This tutorial follows an antibody Fv, made of a heavy variable domain (VH) and a light variable domain (VL), as its side chains were changed and each variant was compared with the running best. The target was a bacterial colicin D immunity protein domain-containing protein. Immunity proteins of this kind protect a bacterium from its own toxin.

Target sequence: MNLNEFKDCLAKIRENKENRAAQVQNFQNKIWNDEFDNMPENEKEILRTLAYDLDYYEPAQELRSEDPSYYGDERLVLEIEKVLSLL

Starting design: VH: QVQLQQSGAELVKPGASVKLSCKASGYDFTKSIIYWVKQRPGQGLEWIGEILPSEGITNFNEKFKSKATLTVDKSSSTAYMQLSSLTSEDSAVYYCTRMSNDDYWGQGTLVTVSA VL: DIQMTQSPASLSVSVGETVTITCRASENAGAFLAWYQQKQGKSPQLLVYAASNLADGVPSRFSGSGSGTQYSLKINSLQSEDFGSYYCQHNTGETLTFGGGTKLEIK

Predicted complex (target, then binder):
Amino acid sequence: MNLNEFKDCLAKIRENKENRAAQVQNFQNKIWNDEFDNMPENEKEILRTLAYDLDYYEPAQELRSEDPSYYGDERLVLEIEKVLSLL
Amino acid sequence: QVQLQQSGAELVKPGASVKLSCKASGYDFTKSIIYWVKQRPGQGLEWIGEILPSEGITNFNEKFKSKATLTVDKSSSTAYMQLSSLTSEDSAVYYCTRMSNDDYWGQGTLVTVSA
Amino acid sequence: DIQMTQSPASLSVSVGETVTITCRASENAGAFLAWYQQKQGKSPQLLVYAASNLADGVPSRFSGSGSGTQYSLKINSLQSEDFGSYYCQHNTGETLTFGGGTKLEIK
């Protein structure tokens, strides 16, 4: 995937609440499989940092209650918007 | 051209509230997070909180959760911060900013809390 | 929360010298480390984002480096307009933390 395709992927996660968890996992899989096409190293590092942080995304509130490291949809949207502002 | 225009200086008494404004122009206000930052005279920068205008999602520094309220008016592209129960420790310059790889900062609003 | 320890707190140097400012994070800060400059009486301005990316319009004498818990801002061949304060900054969706700042004074 090129940079614009990754940006589109992230924008869909931000906008589409119904399939977010699956889309997050799909994004992470592309990062773990090193599926970058003609991307500078700095942009890859931004995307990798996001992918690591997304391991703590848990949409089910009851699963987050005892570990403040996990976060829900509101912080997810903020994290994605912050990454998009750097790309 | 992106601009963040902040409201003018405020002189207020202890215990009062003040509402600061930050009017955005030159970009899609609804899609970018607005951050609020405090700087006391001669001191460093301190993050207060942030708001995403499209959804009204906020996030606060725990220190400021009971002090600051963040709102937006999407029709006027304006962000607001209300500071309550003012004390002399609230005397500072307050900035609004859009932090990105191409950042923009308001000019700052001086708030002076004086008996 | 990530704590950002910035050093030195102040530095007095001459035009033409090289300056290095450091920022230590209490835990891995990843790619979301930025450097800001604030000139006396002005709003802060971005110098470096994502640890090492120079913001548009920033002179090439500025550079950022580092990863994990250690980050540096380097200014080669210091100019008179570089006088002011410098802040590192880490941003997550939950917390945003500035370093304590470095006041750079021209000797």

Residues are numbered in order along each chain, not by an antibody numbering scheme. Every structure here is a computed model, and every effect on binding is a computational estimate drawn from how a structure prediction model judged the interface; nothing was measured.

In the starting model, the binder sat mainly on helices of the target and on the residues that end its chain. On the VH side, Ile33 and Ile57 packed around the target's Val77 and Leu78, while Glu50 formed a salt bridge with the target's Lys82. Tyr35 also packed on Lys82. In CDR-H3, Ser100 and Asn101 met the target's Ser85 and Leu86. On the VL side, Phe32 packed on the target's Thr49, Val83 and Leu86, Asn53 reached the target's Asn42, Asn91 contacted Lys82, and Glu94 paired with the target's Arg75. The interface therefore mixed greasy contacts with a few charged pairs.

## Variant 1: VH Lys31Glu + VH Asn101His

VH Lys31Glu + VH Asn101His: predicted to bring no change in binding. In CDR-H1, Lys31 had formed a salt bridge with the target's Glu15 but also lay near the like-charged Arg14; Glu31 made only slight contact with the target's Glu81. In CDR-H3, the backbone hydrogen bond between residue 101 and the target's Ser85 survived. The side chain of Asn101 had bonded to the backbone of Leu86 and packed on that residue, whereas His101 bonded to the backbone of Ser85. One polar side chain replacing another may have helped to keep the balance. The running best remained the starting design.

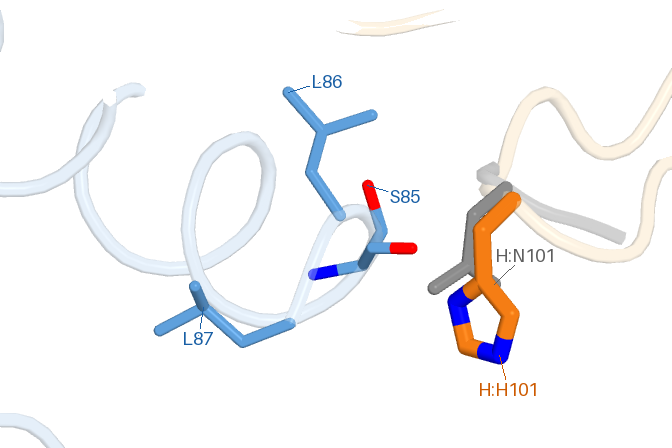
VH Asn101His near the target's Ser85, Leu86 and Leu87, with the old side chain in gray, the new one in orange and the target's residues in blue. Only one of the repeated predictions is pictured each time, with dashes for its possible hydrogen bonds; the text counts only contacts that most of the models share.

## Variant 2: VH Leu52Met

Here's what VH Leu52Met did to this binder: it was predicted to lower affinity, and by a large margin. Leu52, in CDR-H2, had made only marginal contact with the target's Val77, Leu78 and Glu81. With Met52, the model no longer settled on a trustworthy placement for the binder, so there were no new contacts to interpret. Both side chains are hydrophobic, and the modest contacts of Leu52 do not explain so large a drop. The change was set aside.

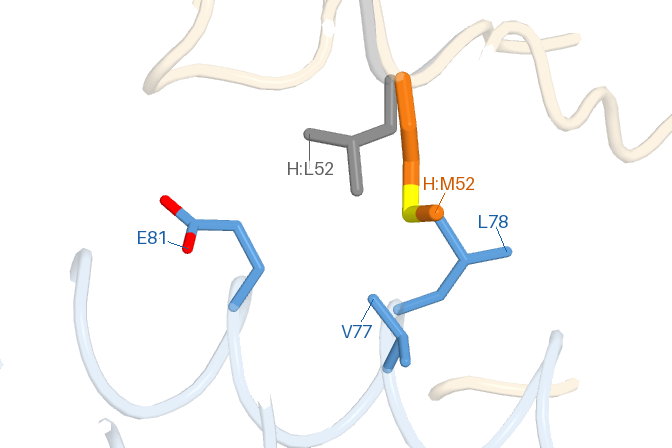
VH Leu52Met, laid onto the earlier design's pose, with the target's Val77, Leu78 and Glu81.

## Variant 3: VL Asn53Leu

The VL Asn53Leu variant was predicted to show stronger binding than the running best. Asn53, in CDR-L2, had both hydrogen-bonded to and packed on the target's Asn42. Leu53 gave up the hydrogen bond and kept the packing. Elsewhere, VH Lys31 no longer sat close to the target's like-charged Arg14. A possible reason for the gain is that leucine, being nonpolar, loses less than asparagine when it is shielded from water. Leu53 was carried forward into the new running best.

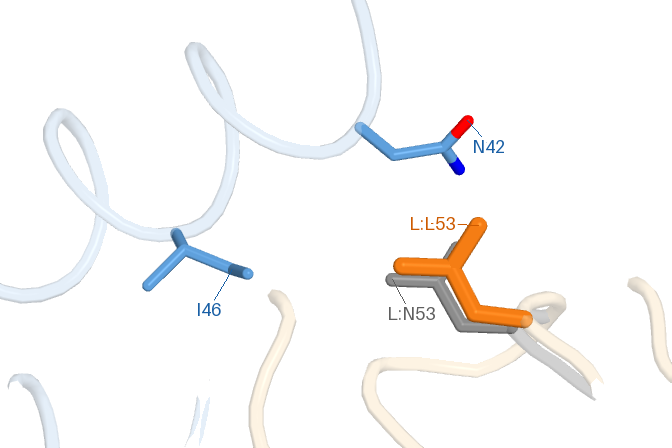
VL Asn53Leu near the target's Asn42 and Ile46.

## Variant 4: VL Thr92Phe

What VL Thr92Phe did to binding was, by prediction, strengthen it. In the running best, Thr92 in CDR-L3 had only grazed the target's Glu79. Phe92 packed on the target's Thr49, Leu50, Asp53 and Glu79, and VH Leu52 gained packing on Glu81. There were costs: VL Ala31 and Gly93 lost backbone hydrogen bonds to the target's Thr49 and Glu79, and VL Ala50 lost its packing on Ile46. The larger aromatic side chain probably more than repaid these losses by covering more of the target. Phe92 joined Leu53 in the running best.

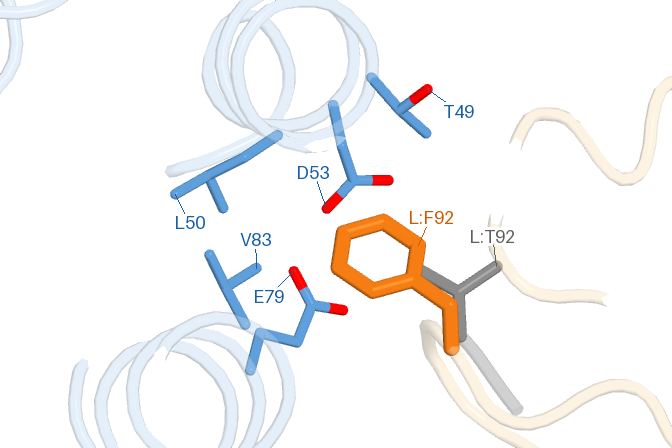
VL Thr92Phe near the target's Thr49, Leu50, Asp53, Glu79 and Val83.

## Variant 5: VH Asn101Lys + VL Leu53Ser

It was VH Asn101Lys + VL Leu53Ser whose consequences for binding came next: binding was predicted to hold. Lys101 kept the backbone hydrogen bond with the target's Ser85, while its side chain bonded to the backbone of Leu87 and packed there instead of on Leu86. Ser53 exchanged leucine's packing on the target's Asn42 for a hydrogen bond to it. Two other contacts vanished: VH Leu52 on Glu81, and the hydrogen bond from VL Ser52 to Asn42. The gains and losses may have offset each other, but the pair cannot show what either change did alone. Neither was adopted.

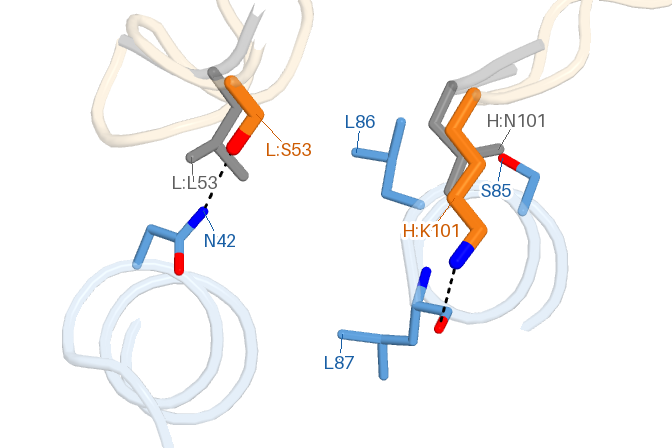
VH Asn101Lys and VL Leu53Ser near the target's Asn42, Ser85, Leu86 and Leu87.

## Variant 6: VH Glu50Asp + VL Phe92Tyr

Status of VH Glu50Asp + VL Phe92Tyr: affinity predicted to be diminished versus the running best. Glu50, in CDR-H2, had formed a salt bridge with the target's Lys82; Asp50 had no steady contact with the target. Tyr92 gained a hydrogen bond to the target's Asp53 and still packed on Asp53 and Glu79, but lost Thr49 and Leu50. VH Tyr35 also stopped packing on Lys82, although VL Gly93 gained backbone hydrogen bonds to Glu79 and Lys82. Aspartate is shorter than glutamate, which could account for the missing salt bridge. How much of the decline belonged to each change stayed unresolved, and both were dropped.

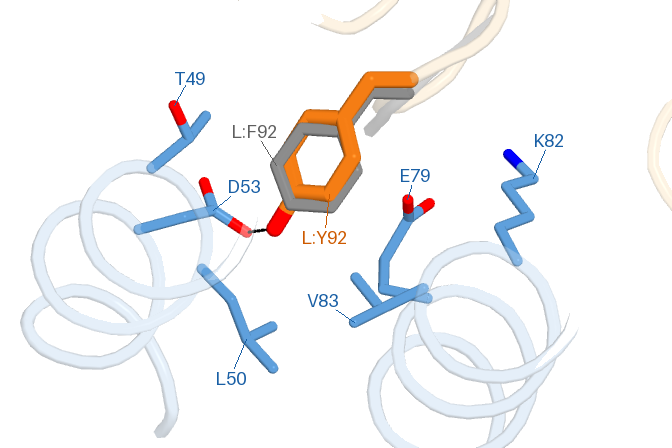
VL Phe92Tyr near the target's Thr49, Leu50, Asp53, Glu79, Lys82 and Val83.

## Variant 7: VL Leu53Lys

VL Leu53Lys: predicted to bring no change in binding. Lys53 still packed on the target's Asn42 and added a salt bridge with Glu43. VL Gly93 gained a backbone hydrogen bond to Lys82, while VL Ala31 lost its packing on Ile46. Opposite charges attract, yet a new salt bridge may be worth little once the cost of stripping water from both partners is paid. Leu53 stayed in the running best.

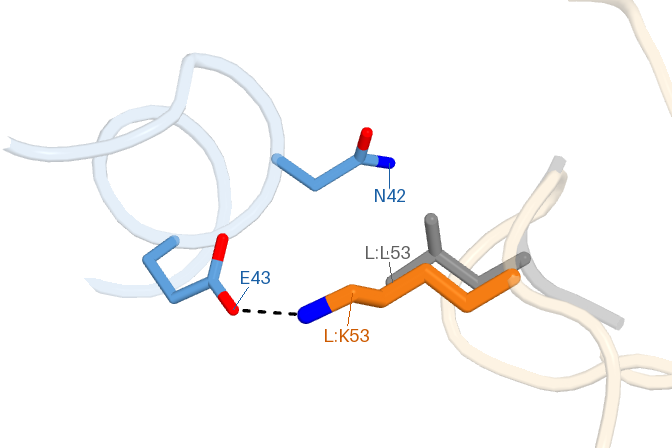
VL Leu53Lys near the target's Asn42 and Glu43.

## Variant 8: VH Lys31Asp

Here's what VH Lys31Asp did to this binder: it was predicted to keep affinity unchanged. By this stage Lys31, in CDR-H1, made only a slight contact with the target's Glu81, and Asp31 did the same. Even reversing the charge had little visible effect, presumably because the side chain was barely engaged. The running best kept Lys31.

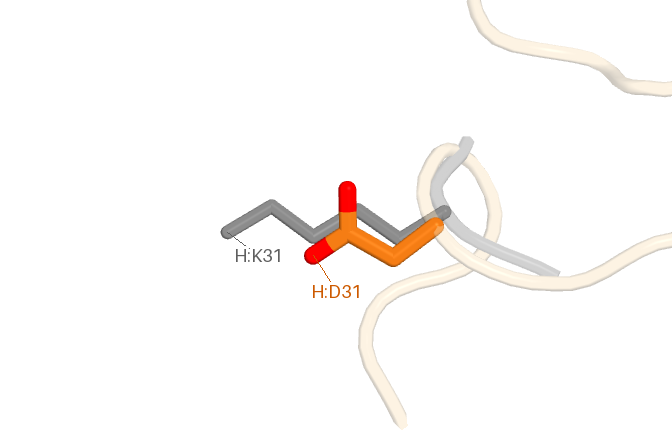
VH Lys31Asp, with no target residue close enough to be drawn.

## Variant 9: VH Gly56Asp

The VH Gly56Asp variant was predicted to show binding on par with the running best. Gly56 lies in CDR-H2, but neither it nor Asp56 held a steady contact with the target. With nothing gained or lost there, an unchanged prediction is unsurprising. Gly56 was retained.

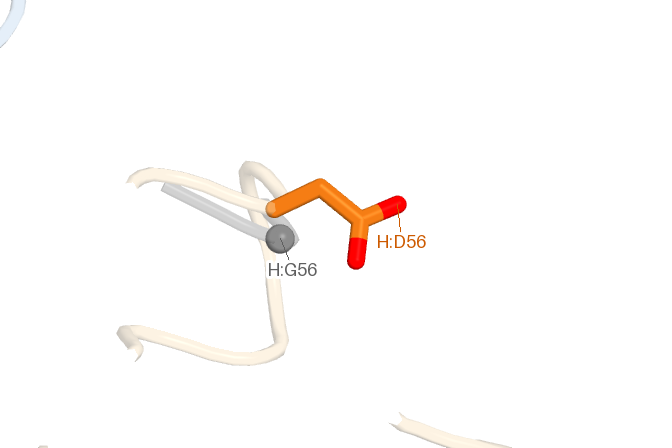
VH Gly56Asp, with no target residue close enough to be drawn.

## Variant 10: VL Ser52Asn + VL Gly93Glu

What VL Ser52Asn + VL Gly93Glu did to binding was, by prediction, weaken it. In CDR-L2, Asn52 preserved the hydrogen bond that Ser52 had made to the target's Asn42. In CDR-L3, Gly93 had only lightly touched Arg75, Glu79 and Lys82. Glu93 made a backbone hydrogen bond to Lys82, but its negative charge lay close to the target's Asp53. VL Ala31 also lost its packing on Ile46. Repulsion between like charges is a plausible contributor, though the two changes were not separated. The running best kept Ser52 and Gly93.

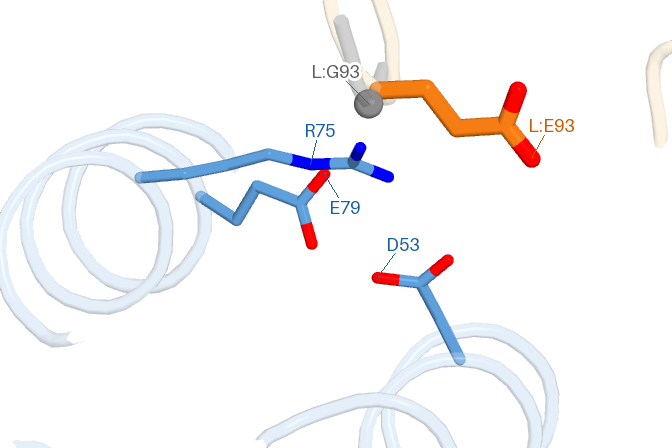
VL Gly93Glu near the target's Asp53, Arg75 and Glu79.

## Variant 11: VH Lys31Ala

It was VH Lys31Ala whose consequences for binding came next: binding was predicted to hold. Ala31 touched the target's Glu81 as lightly as Lys31 had. Removing the charge and most of the side chain made no clear difference, which fits a position at the margin of the interface. Lys31 stayed in place.

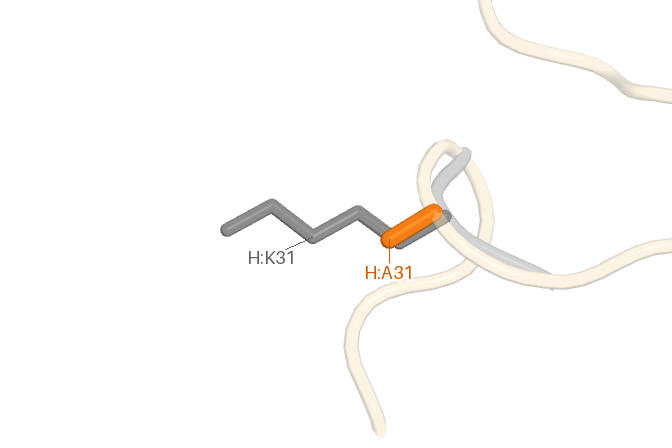
VH Lys31Ala, with no target residue close enough to be drawn.

## Variant 12: VH Asn101Leu

Status of VH Asn101Leu: affinity predicted to be diminished versus the running best. Leu101 kept both the backbone hydrogen bond with the target's Ser85 and the packing on Leu86, just as Asn101 had. The listed contacts therefore do not explain the decline. Asn101 was retained.

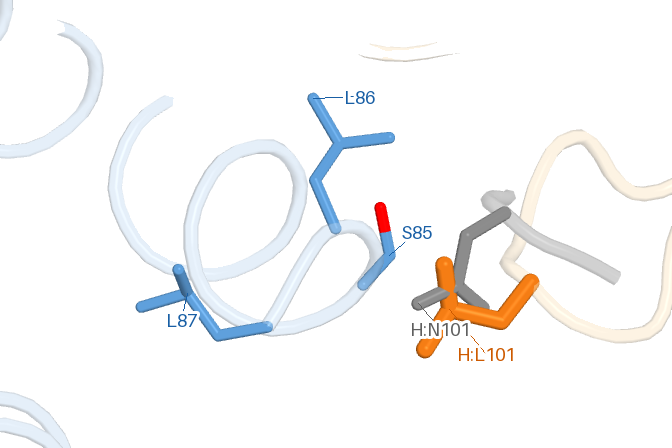
VH Asn101Leu near the target's Ser85, Leu86 and Leu87.

## Variant 13: VL Gly30His

VL Gly30His: predicted to bring no change in binding. Gly30, in CDR-L1, had lightly touched the target's Thr49. His30 hydrogen-bonded to Glu45 and packed on Glu45 and Thr49. Next to it, VL Ala31 moved its packing from Glu45 to Asn42, and VL Gly93 gained a backbone hydrogen bond to Lys82. On the VH side, Tyr35 lost its packing on Lys82 and Leu52 lost its packing on Glu81. The new local contacts may have been cancelled by those losses. Gly30 remained.

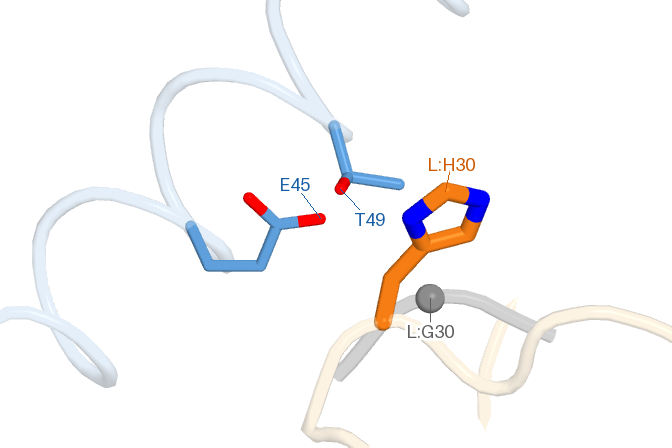
VL Gly30His near the target's Glu45 and Thr49.

## Variant 14: VL Ala50Val

Here's what VL Ala50Val did to this binder: it was predicted to keep affinity unchanged. Ala50, in CDR-L2, had made a backbone hydrogen bond to the target's Asn42. Val50 lost that bond but packed on Asn42, Ile46 and Leu86, while VH Leu52 lost its packing on Glu81. The bulkier nonpolar side chain gained contact, perhaps only enough to offset what disappeared. Ala50 stayed.

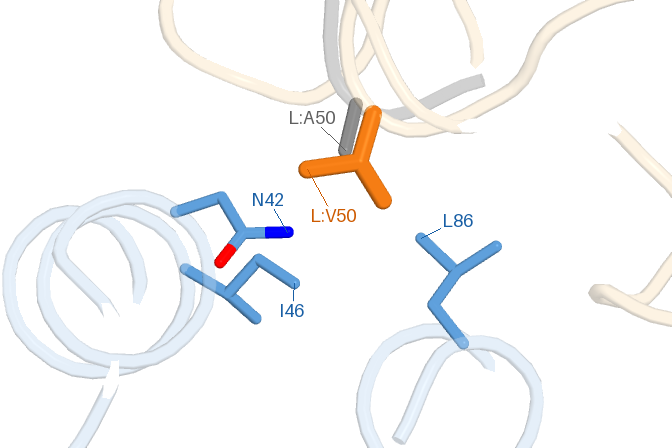
VL Ala50Val near the target's Asn42, Ile46 and Leu86.

## Variant 15: VH Lys31Asp + VL Ala31Pro

The VH Lys31Asp + VL Ala31Pro variant was predicted to show stronger binding than the running best. VH Asp31 again made only slight contact with the target's Glu81. In CDR-L1, Ala31 had packed on Glu45 and Ile46; Pro31 kept both and added Thr49, while VL Phe92 gave up its own packing on Thr49. Since VH Lys31Asp alone had left the prediction level against this same running best, the gain points toward Pro31, or toward the two together. Proline's larger nonpolar surface may have helped. Both changes were carried forward.

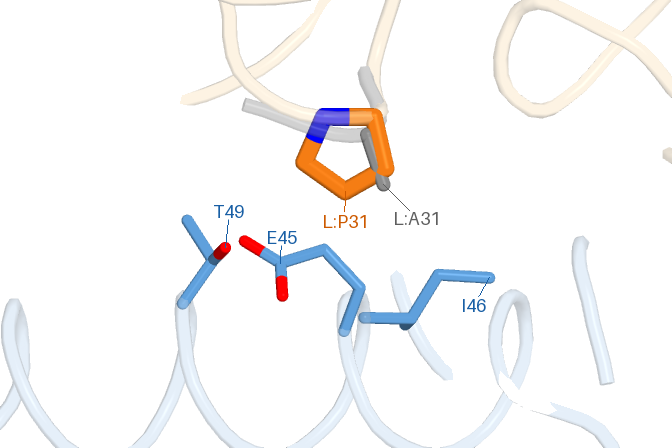
VL Ala31Pro near the target's Glu45, Ile46 and Thr49.

## Variant 16: VH Ser100Gly + VH Asn101Val

What VH Ser100Gly + VH Asn101Val did to binding was, by prediction, leave it as it was. Gly100 only skimmed the target's Ser85 and Leu86, where Ser100 had packed on Ser85. Val101 kept the backbone hydrogen bond with Ser85 and the packing on Leu86. Leu101 had kept those same two contacts and still fared worse, so the contacts do not explain why this pair held level. The running best kept Ser100 and Asn101.

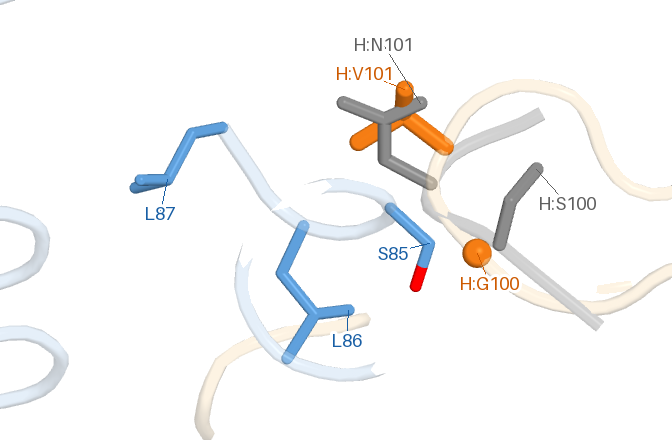
VH Ser100Gly and VH Asn101Val near the target's Ser85, Leu86 and Leu87.

## Variant 17: VL Ala50Pro

It was VL Ala50Pro whose consequences for binding came next: binding was predicted to worsen. Pro50 touched the target's Asn42 and Ile46 as lightly as Ala50 had. VH Asn101 gained a side-chain hydrogen bond to the backbone of Leu86, and VL Phe92 regained packing on Thr49, but VL Ser52 lost its hydrogen bond to Asn42. That loss may have contributed, though the contacts as a whole do not account for the result. Ala50 was kept.

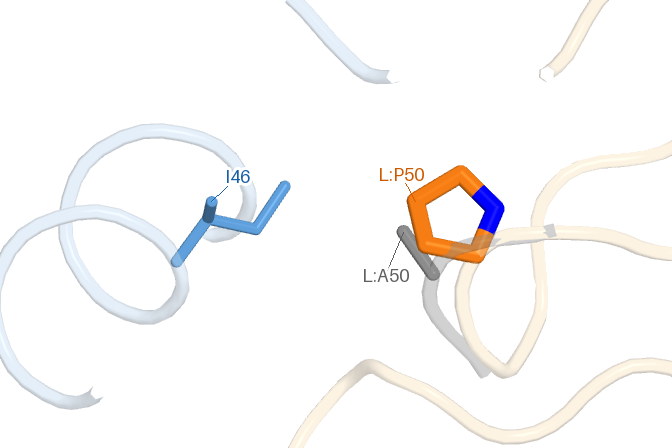
VL Ala50Pro near the target's Ile46.

## The final design and what this target wants

The overall best was the variant carrying VH Lys31Asp together with VL Ala31Pro, Asn53Leu and Thr92Phe. It was predicted to bind far better than the starting design.

Final design: VH: QVQLQQSGAELVKPGASVKLSCKASGYDFTDSIIYWVKQRPGQGLEWIGEILPSEGITNFNEKFKSKATLTVDKSSSTAYMQLSSLTSEDSAVYYCTRMSNDDYWGQGTLVTVSA VL: DIQMTQSPASLSVSVGETVTITCRASENAGPFLAWYQQKQGKSPQLLVYAASLLADGVPSRFSGSGSGTQYSLKINSLQSEDFGSYYCQHNFGETLTFGGGTKLEIK

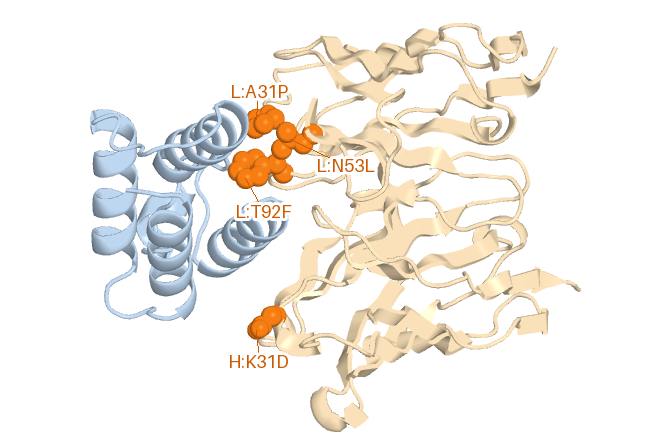
The whole final complex, with the target in pale blue, the binder in pale orange and the side chains that differ from the start as orange spheres.

The predictions favored nonpolar surface on the VL side. At VL position 92, a large aromatic side chain served the patch around the target's Leu50, Asp53 and Glu79; tyrosine looked less suitable, but it was tried only alongside VH Glu50Asp. At VL position 31, proline suited Glu45, Ile46 and Thr49, with the caveat that it arrived with a second change. At VL position 53, leucine improved on asparagine against Asn42, although lysine alone, and serine in a pair, came out level with leucine.

On the VH side, the target's Lys82 appeared to want a negative partner long enough to reach it, the role Glu50 played; the evidence against aspartate came from a pair. Ile33 and Ile57 supplied greasy contacts around Val77 and Leu78, and VL Glu94 paired with Arg75, but none of these three was tested by change. VH Leu52 deserved caution, because even methionine was predicted to be very costly. At VH position 101, the backbone bond to Ser85 persisted through every variant, yet leucine was still predicted to be worse, so keeping contacts was no guarantee.

Some positions were forgiving: VH 31 and VH 56 tolerated changes without a clear effect. The predictions advised against proline at VL position 50, where valine was tolerated, and urged care with negative charge at VL position 93, near Asp53, though that warning too rests on a paired variant.